# Tuning a nanobody against a ryanodine receptor Ryr domain-containing protein

The starting design is a nanobody of 113 residues, set against two helical stretches and the short loop between them on its target, a ryanodine receptor Ryr domain-containing protein.

Target sequence: MPVDWVARICHEANRAVQALTNDPAPSPAWEDAPEWQRESAVAGVETARSGATPEQLHESWRAHKEADGWTYGDVKDADAKTHPCLVPYGELPAEQRAKDAIFHAIVRAVS

Starting nanobody: EVQLVESGGGVVQPGGSLRLSCVASRITSNKYVMAWYRQTPGNQRDWLATISHLGITVYADSVKGRFTVSRDNAKNTVYLQMNSLRPEDTALYYCRDFSHSYWGQGTLVTVSS

Here is the predicted structure of the unmutated complex.
Amino acid sequence: MPVDWVARICHEANRAVQALTNDPAPSPAWEDAPEWQRESAVAGVETARSGATPEQLHESWRAHKEADGWTYGDVKDADAKTHPCLVPYGELPAEQRAKDAIFHAIVRAVS
Amino acid sequence: EVQLVESGGGVVQPGGSLRLSCVASRITSNKYVMAWYRQTPGNQRDWLATISHLGITVYADSVKGRFTVSRDNAKNTVYLQMNSLRPEDTALYYCRDFSHSYWGQGTLVTVSS
């Protein structure tokens, strides 16, 4: 299955979870998502296909953000460089780990 | 079509270092993910490390801290720096382009006691 198709499926699956959990900052539909968001989803799919686990992906993303000066904050704020998921994988809320697990399950199923 | 060529393999003593290169030809975009794998006879390829087009890296636990992946987009090249090599690192090393799902031909690394 083409990587763009898989990335779209993962993106829309995440949006379905956001709707059910009343996420205060839901992602736009794939067709309306900015190019950086679509490219990030594609890169995420490719990295998961390479062999990375959800924990390895999370820890890699966290290290990258921390190297760029980001820190933990209750709200994602690009000006303050804070993000609520800048915690170790095991400290992520169960609903966030579930989203990560669903993403990886989709990628494995259609690879 | 994309062609991948690995190089830099050779014979090295335990504790030594090698730098592997993976050169991609005919690639039309630098927005690709590259990964390194290795294979010993009779086994499947083991994933080692991945680098995204944004330079974000992720490593298998078995090599984290000893191996470093990097990229030079101007040369369409991805590198694997291998330090503190051990006899169990002896394998055929491959790179893979995930935008097009291609494998290179491999480069042999032998760590000989």

Residues are numbered sequentially along each chain, not by an antibody scheme. Every structure and every effect on binding here comes from computer prediction, not from measurement.

The nanobody's CDR1 meets the first helical stretch, with Lys31 forming salt bridges to target Glu35 and Glu39, and Val33 resting on target Ala43 and Glu46. From CDR3, Phe98 and Ser99 also reach target Glu46. Framework residues Tyr37 and Trp47 join Thr50 of CDR2 in hydrogen bonding to target Ser50. Further along CDR2, Ile56, Thr57 and Val58 lie against the second helical stretch, around target Gln56, Ser60 and His64.

Each mutant is built on the best design so far, called the current lead, and compared with it.

## Mutant 1: V58S

Q: What does V58S, in CDR2, do to the starting design?

A: The modelled interface deteriorates sharply. The nanobody's Val58 packs against target Ala52, Gln56 and Ser60, whereas the serine mutant has no reliable pose. A smaller, polar side chain probably cannot fill the space between the target's loop and helix. The starting design remains the current lead.

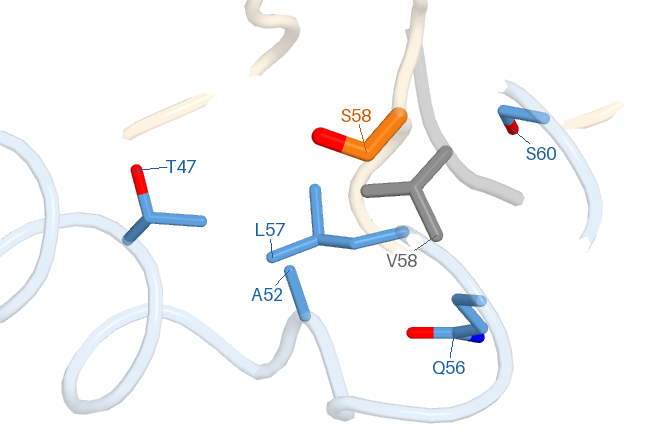
V58S, with the old side chain in gray, the new one in orange, and target Thr47, Ala52, Gln56, Leu57 and Ser60 in blue. Here and below, any dashes link polar atoms that lie close in one sampled model; a bond that most other predictions lack is treated as absent in the text.

## Mutant 2: V33I

Q: How does the nanobody respond to V33I in CDR1?

A: The mutant is far inferior by the score and is set aside. Val33 rests on target Ala43 and Glu46, but with isoleucine the nanobody cannot be placed with confidence. Only one carbon is added, which suggests very little spare room against this helix.

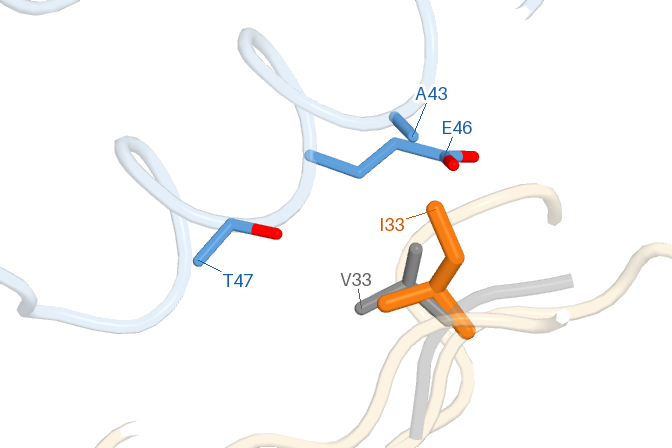
V33I overlaid on the earlier design's pose, near target Ala43, Glu46 and Thr47.

## Mutant 3: T50G

Q: What follows from T50G in CDR2?

A: The modelled interface deteriorates greatly, so threonine stays. The nanobody's Thr50 packs against target Thr47 and Ser50 and hydrogen bonds to that serine. Glycine has no side chain for either job, which probably explains why no dependable pose emerges.

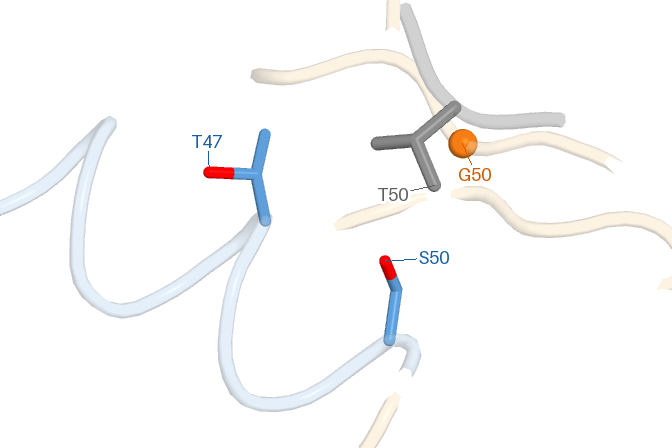
T50G beside target Thr47 and Ser50.

## Mutant 4: V58D

Q: How does V58D in CDR2 compare with the current lead?

A: It is much inferior by the score and is discarded. Valine's packing on target Ala52, Gln56 and Ser60 gives way to an uncertain pose. Aspartate is near valine in size, but its charge is costly to shield from water. Together with serine, it suggests that this site wants a nonpolar side chain.

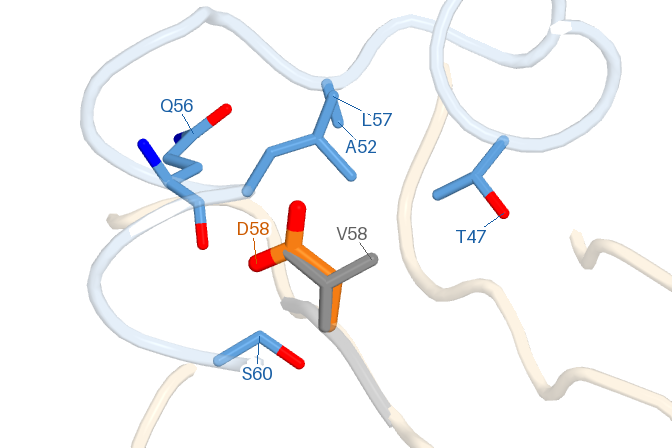
V58D overlaid on the earlier design's pose, among target Thr47, Ala52, Gln56, Leu57 and Ser60.

## Mutant 5: F98Y

Q: What happens when F98Y adds a hydroxyl in CDR3?

A: The modelled interface deteriorates, and the change is not kept. Phe98 lies against target Glu46 and Ser50, while tyrosine trades the Glu46 contact for one with target Arg49. The hydroxyl finds no hydrogen bond to the target, so the longer side chain may simply fit less well.

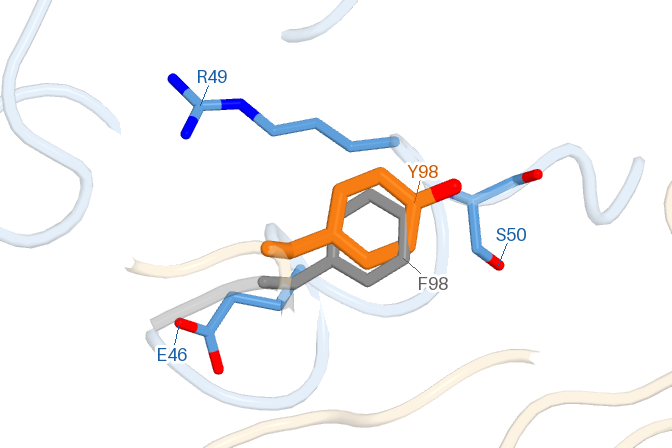
F98Y next to target Glu46, Arg49 and Ser50.

## Mutant 6: I56Y

Q: What is the effect of I56Y in CDR2?

A: The score is about level, so the current lead stands. The nanobody's Ile56 touches target His64, and tyrosine reaches both His64 and Trp61. Elsewhere, nanobody Trp47 loses its hydrogen bond to target Ser50. The ring seems to have room, but the gain and the loss may cancel.

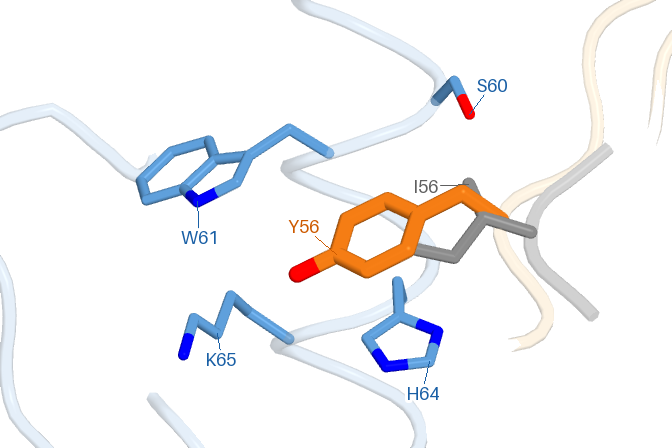
I56Y near target Ser60, Trp61, His64 and Lys65.

## Mutant 7: L54A

Q: How does the design fare with L54A in CDR2?

A: The modelled interface deteriorates severely, and leucine is retained. Leu54 only grazes target His64, yet the alanine mutant has no trustworthy pose. So faint a contact does not explain the result, although leucine might help to shape the loop.

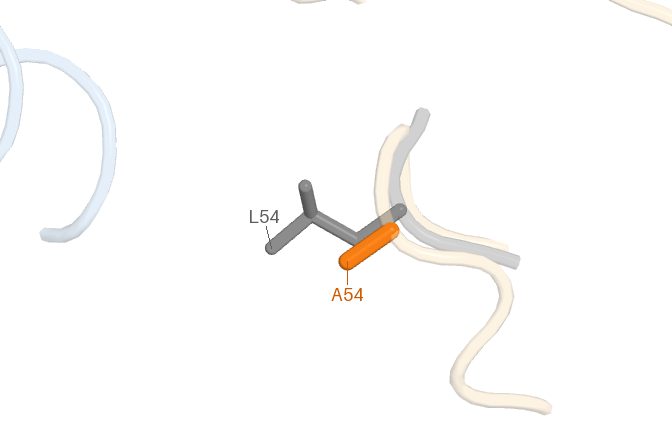
L54A, with no target residue close enough to be drawn.

## Mutant 8: F98V

Q: What comes of F98V in CDR3?

A: The modelled interface improves, making this mutant the current lead. Valine keeps phenylalanine's contacts with target Glu46 and Ser50 and adds target Arg49, although nanobody Val33 slips off target Ala43. A compact, branched side chain may nestle against this helix more easily than either aromatic ring.

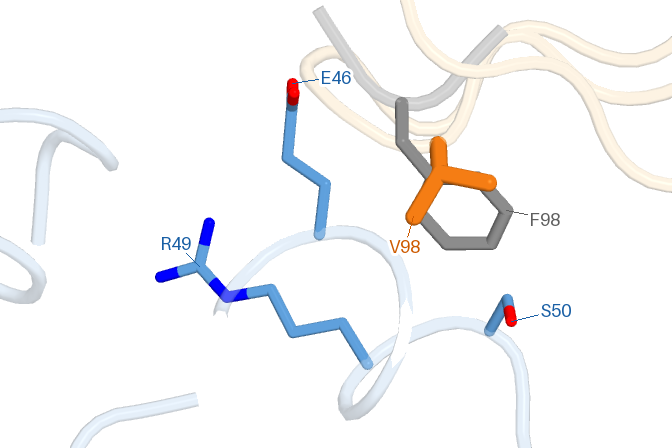
F98V beside target Glu46, Arg49 and Ser50.

## Mutant 9: H53N and Y59W

Q: What do H53N and Y59W, both in CDR2, do together?

A: The pair is inferior by the score, and neither change is carried forward. His53 packs against target Ala43, which asparagine merely brushes. Tyr59 hardly reaches target Gln56, while tryptophan brings a backbone hydrogen bond to it. The lost packing may outweigh the new bond, but the two effects cannot be separated.

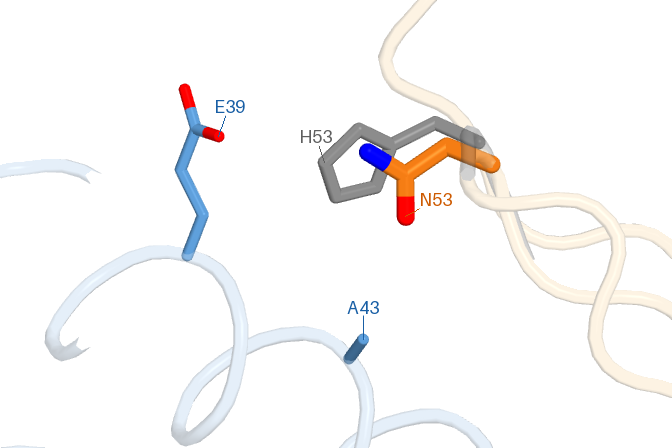
H53N near target Glu39 and Ala43.

## Mutant 10: V33T

Q: What results from V33T in CDR1?

A: This mutant is superior by the score and becomes the current lead. Threonine packs against target Glu46 as valine does, and also hydrogen bonds to it. Nanobody Leu54 gains a contact with target Ala43. Swapping a methyl for a hydroxyl plausibly suits the neighbouring carboxylate while avoiding the extra bulk of isoleucine.

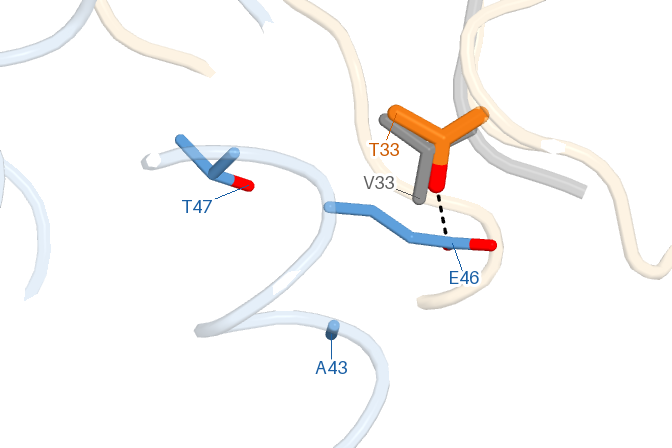
V33T beside target Ala43, Glu46 and Thr47.

## Mutant 11: V98Q

Q: Where does V98Q in CDR3 leave the design?

A: The modelled interface deteriorates markedly, and valine stays. Val98 packs against target Glu46, Arg49 and Ser50. Glutamine still touches Glu46 and Ser50, but exchanges the packing on Arg49 for a backbone hydrogen bond. That bond apparently cannot make up for putting a long, polar side chain where a compact, nonpolar one fits.

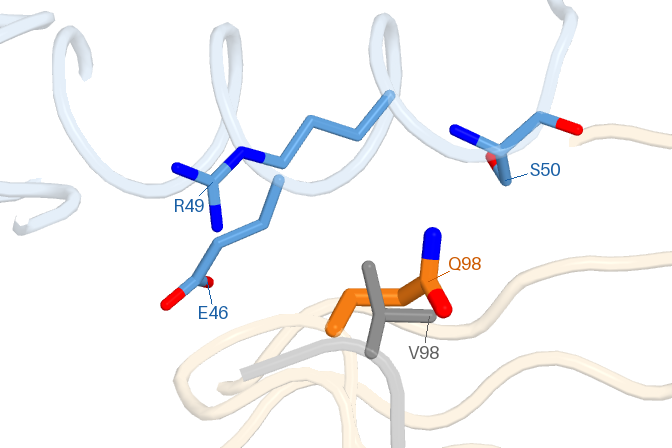
V98Q next to target Glu46, Arg49 and Ser50.

## Mutant 12: S99T

Q: What does S99T in CDR3 do?

A: The modelled interface holds roughly steady, and the change is not adopted. Serine and threonine both hydrogen bond to target Glu46, and threonine packs against it as well. The shared hydroxyl probably does the useful work, with the methyl adding little.

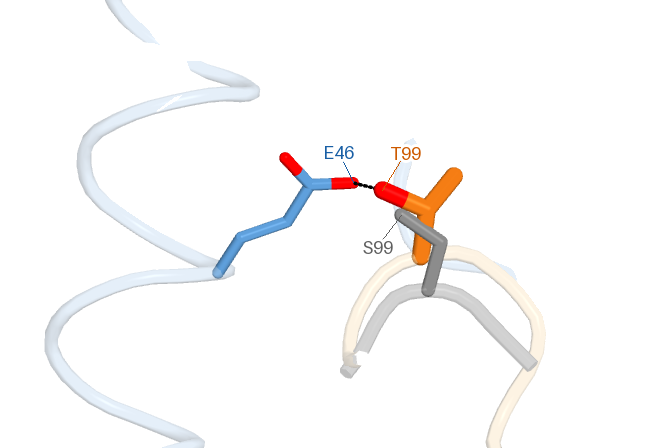
S99T beside target Glu46.

## Mutant 13: Y32R and S99T

Q: What happens when Y32R in CDR1 accompanies S99T in CDR3?

A: The modelled interface improves, and both changes enter the current lead. Thr99 again keeps serine's hydrogen bond to target Glu46 and adds packing. Neither tyrosine nor arginine at nanobody position 32 touches the target consistently. Since S99T alone is neutral, the gain seems to need Y32R, by itself or in combination, but the contacts do not show why.

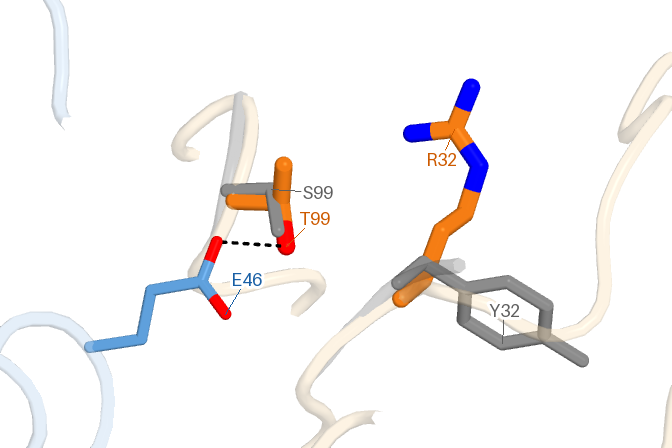
S99T and Y32R, with target Glu46.

## Mutant 14: A35P

Q: How does A35P in CDR1 turn out?

A: It is far inferior by the score, and alanine remains. The nanobody's Ala35 only skims target Ser50, while proline packs against it, and nanobody Thr99 loses its packing on target Glu46. Proline restricts the backbone and lacks an amide hydrogen, so it may distort the strand that carries it despite the closer contact.

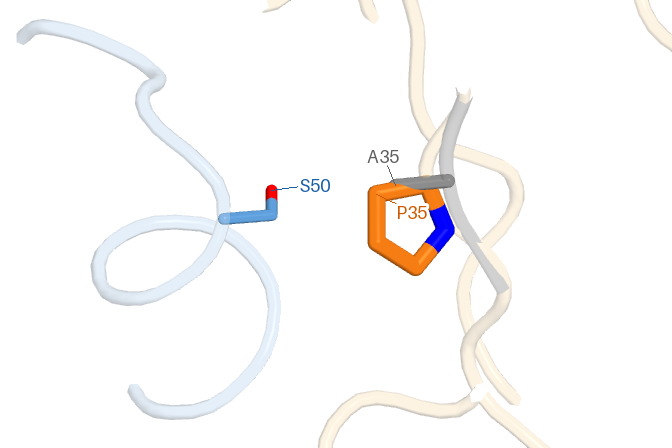
A35P beside target Ser50.

## Mutant 15: T33A

Q: What difference does T33A make in CDR1?

A: The score is essentially unchanged, and the current lead keeps threonine. Alanine still packs against target Glu46 but cannot keep the hydrogen bond. Nanobody His53 gains packing and a backbone hydrogen bond with Glu46, and nanobody Ser52 meets target Ala43, while Thr99 stops packing on Glu46.

The neighbours appear to compensate, so threonine's hydrogen bond is not essential. Across isoleucine, valine, threonine and alanine, the common thread may be that this position does best with little nonpolar bulk.

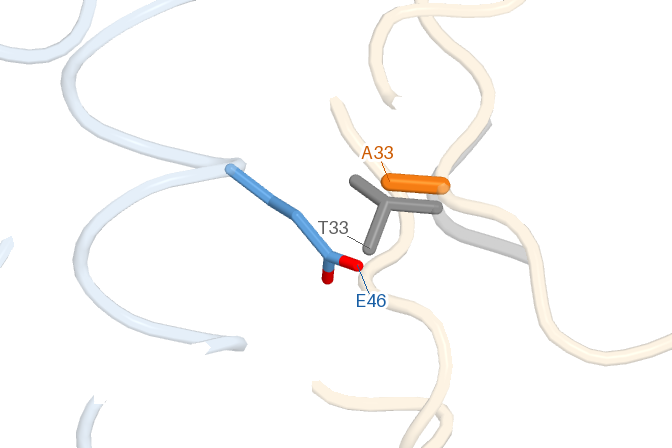
T33A next to target Glu46.

## Mutant 16: A35L

Q: What is the outcome of A35L in CDR1?

A: The modelled interface deteriorates steeply, so the change is dropped. Ala35 makes only glancing contact with target Ser50, and the leucine mutant has no convincing pose. Taken with proline, this suggests a cramped position where anything much larger than a methyl disturbs the fit.

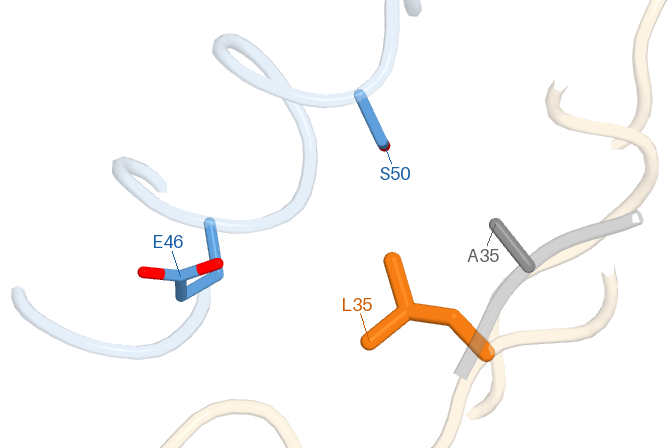
A35L near target Glu46 and Ser50.

## Mutant 17: T57R

Q: How does T57R in CDR2 measure up?

A: The mutant is inferior by the score, leaving the current lead in place. Threonine and arginine both make a backbone hydrogen bond to target Ser60, and in the mutant nanobody Ile56 also packs against that serine. Arginine finds no charged partner, but the contacts offer no clear reason for the decline.

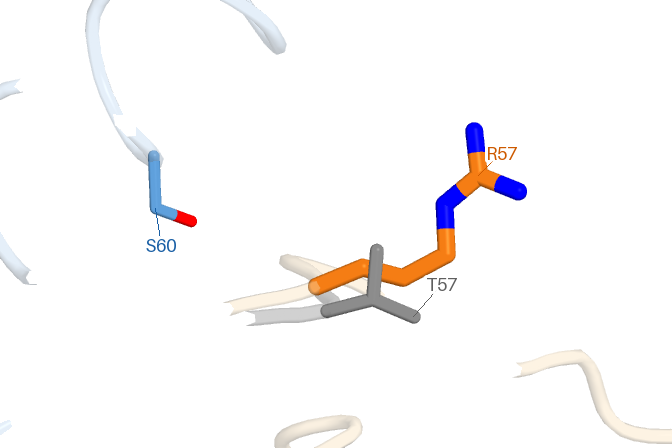
T57R beside target Ser60.

## Mutant 18: V98L

Q: What does the prediction make of V98L in CDR3?

A: The modelled interface deteriorates, and valine is kept. In the current lead, Val98 packs against target Glu46 and Ser50. Leucine sits on Arg49 and Ser50 instead, and nanobody Thr99 also loses its packing on Glu46. Being nonpolar is apparently not enough, since every longer side chain tried here trails valine.

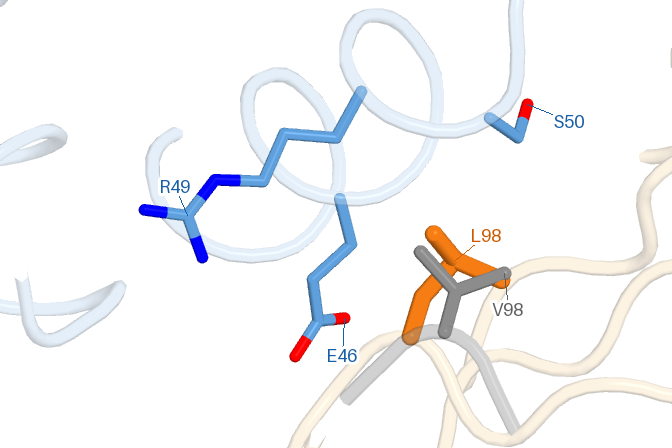
V98L next to target Glu46, Arg49 and Ser50.

## Mutant 19: H53R

Q: What is the result of H53R in CDR2?

A: The modelled interface improves, and the mutant takes over as the current lead. His53 packs against target Val42 and Ala43 and hydrogen bonds to target Glu46. Arginine keeps that packing and forms salt bridges with both target Glu39 and Glu46. These glutamates lie two turns apart on one helical face, and a long, positive side chain seems well suited to bridging them.

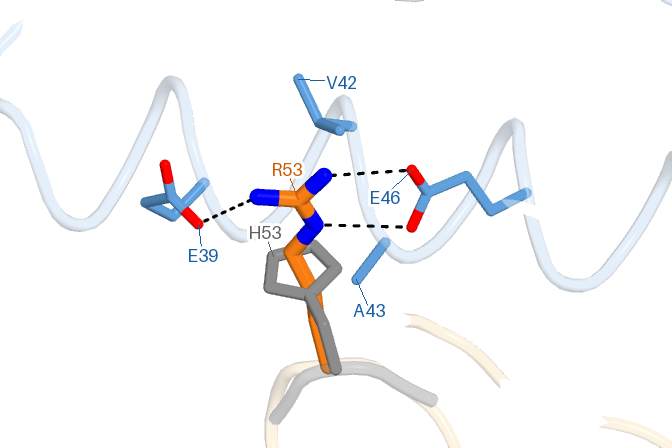
H53R among target Glu39, Val42, Ala43 and Glu46.

## The resulting design

The best design overall carries Y32R, V33T, H53R, F98V and S99T. It is far superior to the starting design by the score, and its interface is predicted with confidence.

Final nanobody: EVQLVESGGGVVQPGGSLRLSCVASRITSNKRTMAWYRQTPGNQRDWLATISRLGITVYADSVKGRFTVSRDNAKNTVYLQMNSLRPEDTALYYCRDVTHSYWGQGTLVTVSS

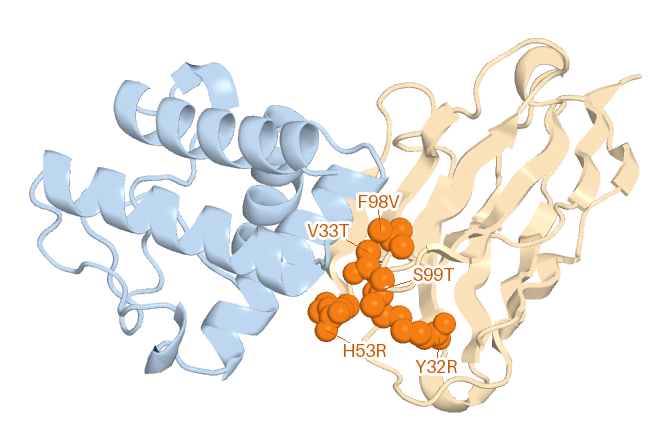
The whole final complex, with the target in pale blue, the nanobody in pale orange and the side chains that differ from the start as orange spheres.

## What this target wants from a binder

At the target's acidic helical face, the predictions favor positive charge and small side chains. Nanobody Arg53 spans target Glu39 and Glu46, while Thr33 and Thr99 hydrogen bond to Glu46, although alanine at 33 and serine at 99 do about as well. Leu54 covers target Glu39, Ser40 and Ala43 in the final model and is best left in place. Arg32 is favored alongside Thr99 for reasons the contacts do not reveal.

Around target Ser50, the predictions favor a close fit, with the hydroxyl and methyl of nanobody Thr50, a small alanine at 35 and a compact valine at 98. Framework Tyr37 and Trp47 also contact this area, though neither is varied here. On the second helical stretch, the preferred arrangement has nonpolar Val58 against target Gln56 and Ser60, the backbone of Thr57 bonded to Ser60, and isoleucine or tyrosine at 56 against target His64.

The models argue against extra bulk at nanobody positions 33, 35 and 98, proline at 35, serine or aspartate at 58, arginine at 57, and trimming away the side chains at 50 or 54. An added contact does not by itself improve predicted binding, and the side chain's size and chemistry have to suit the site.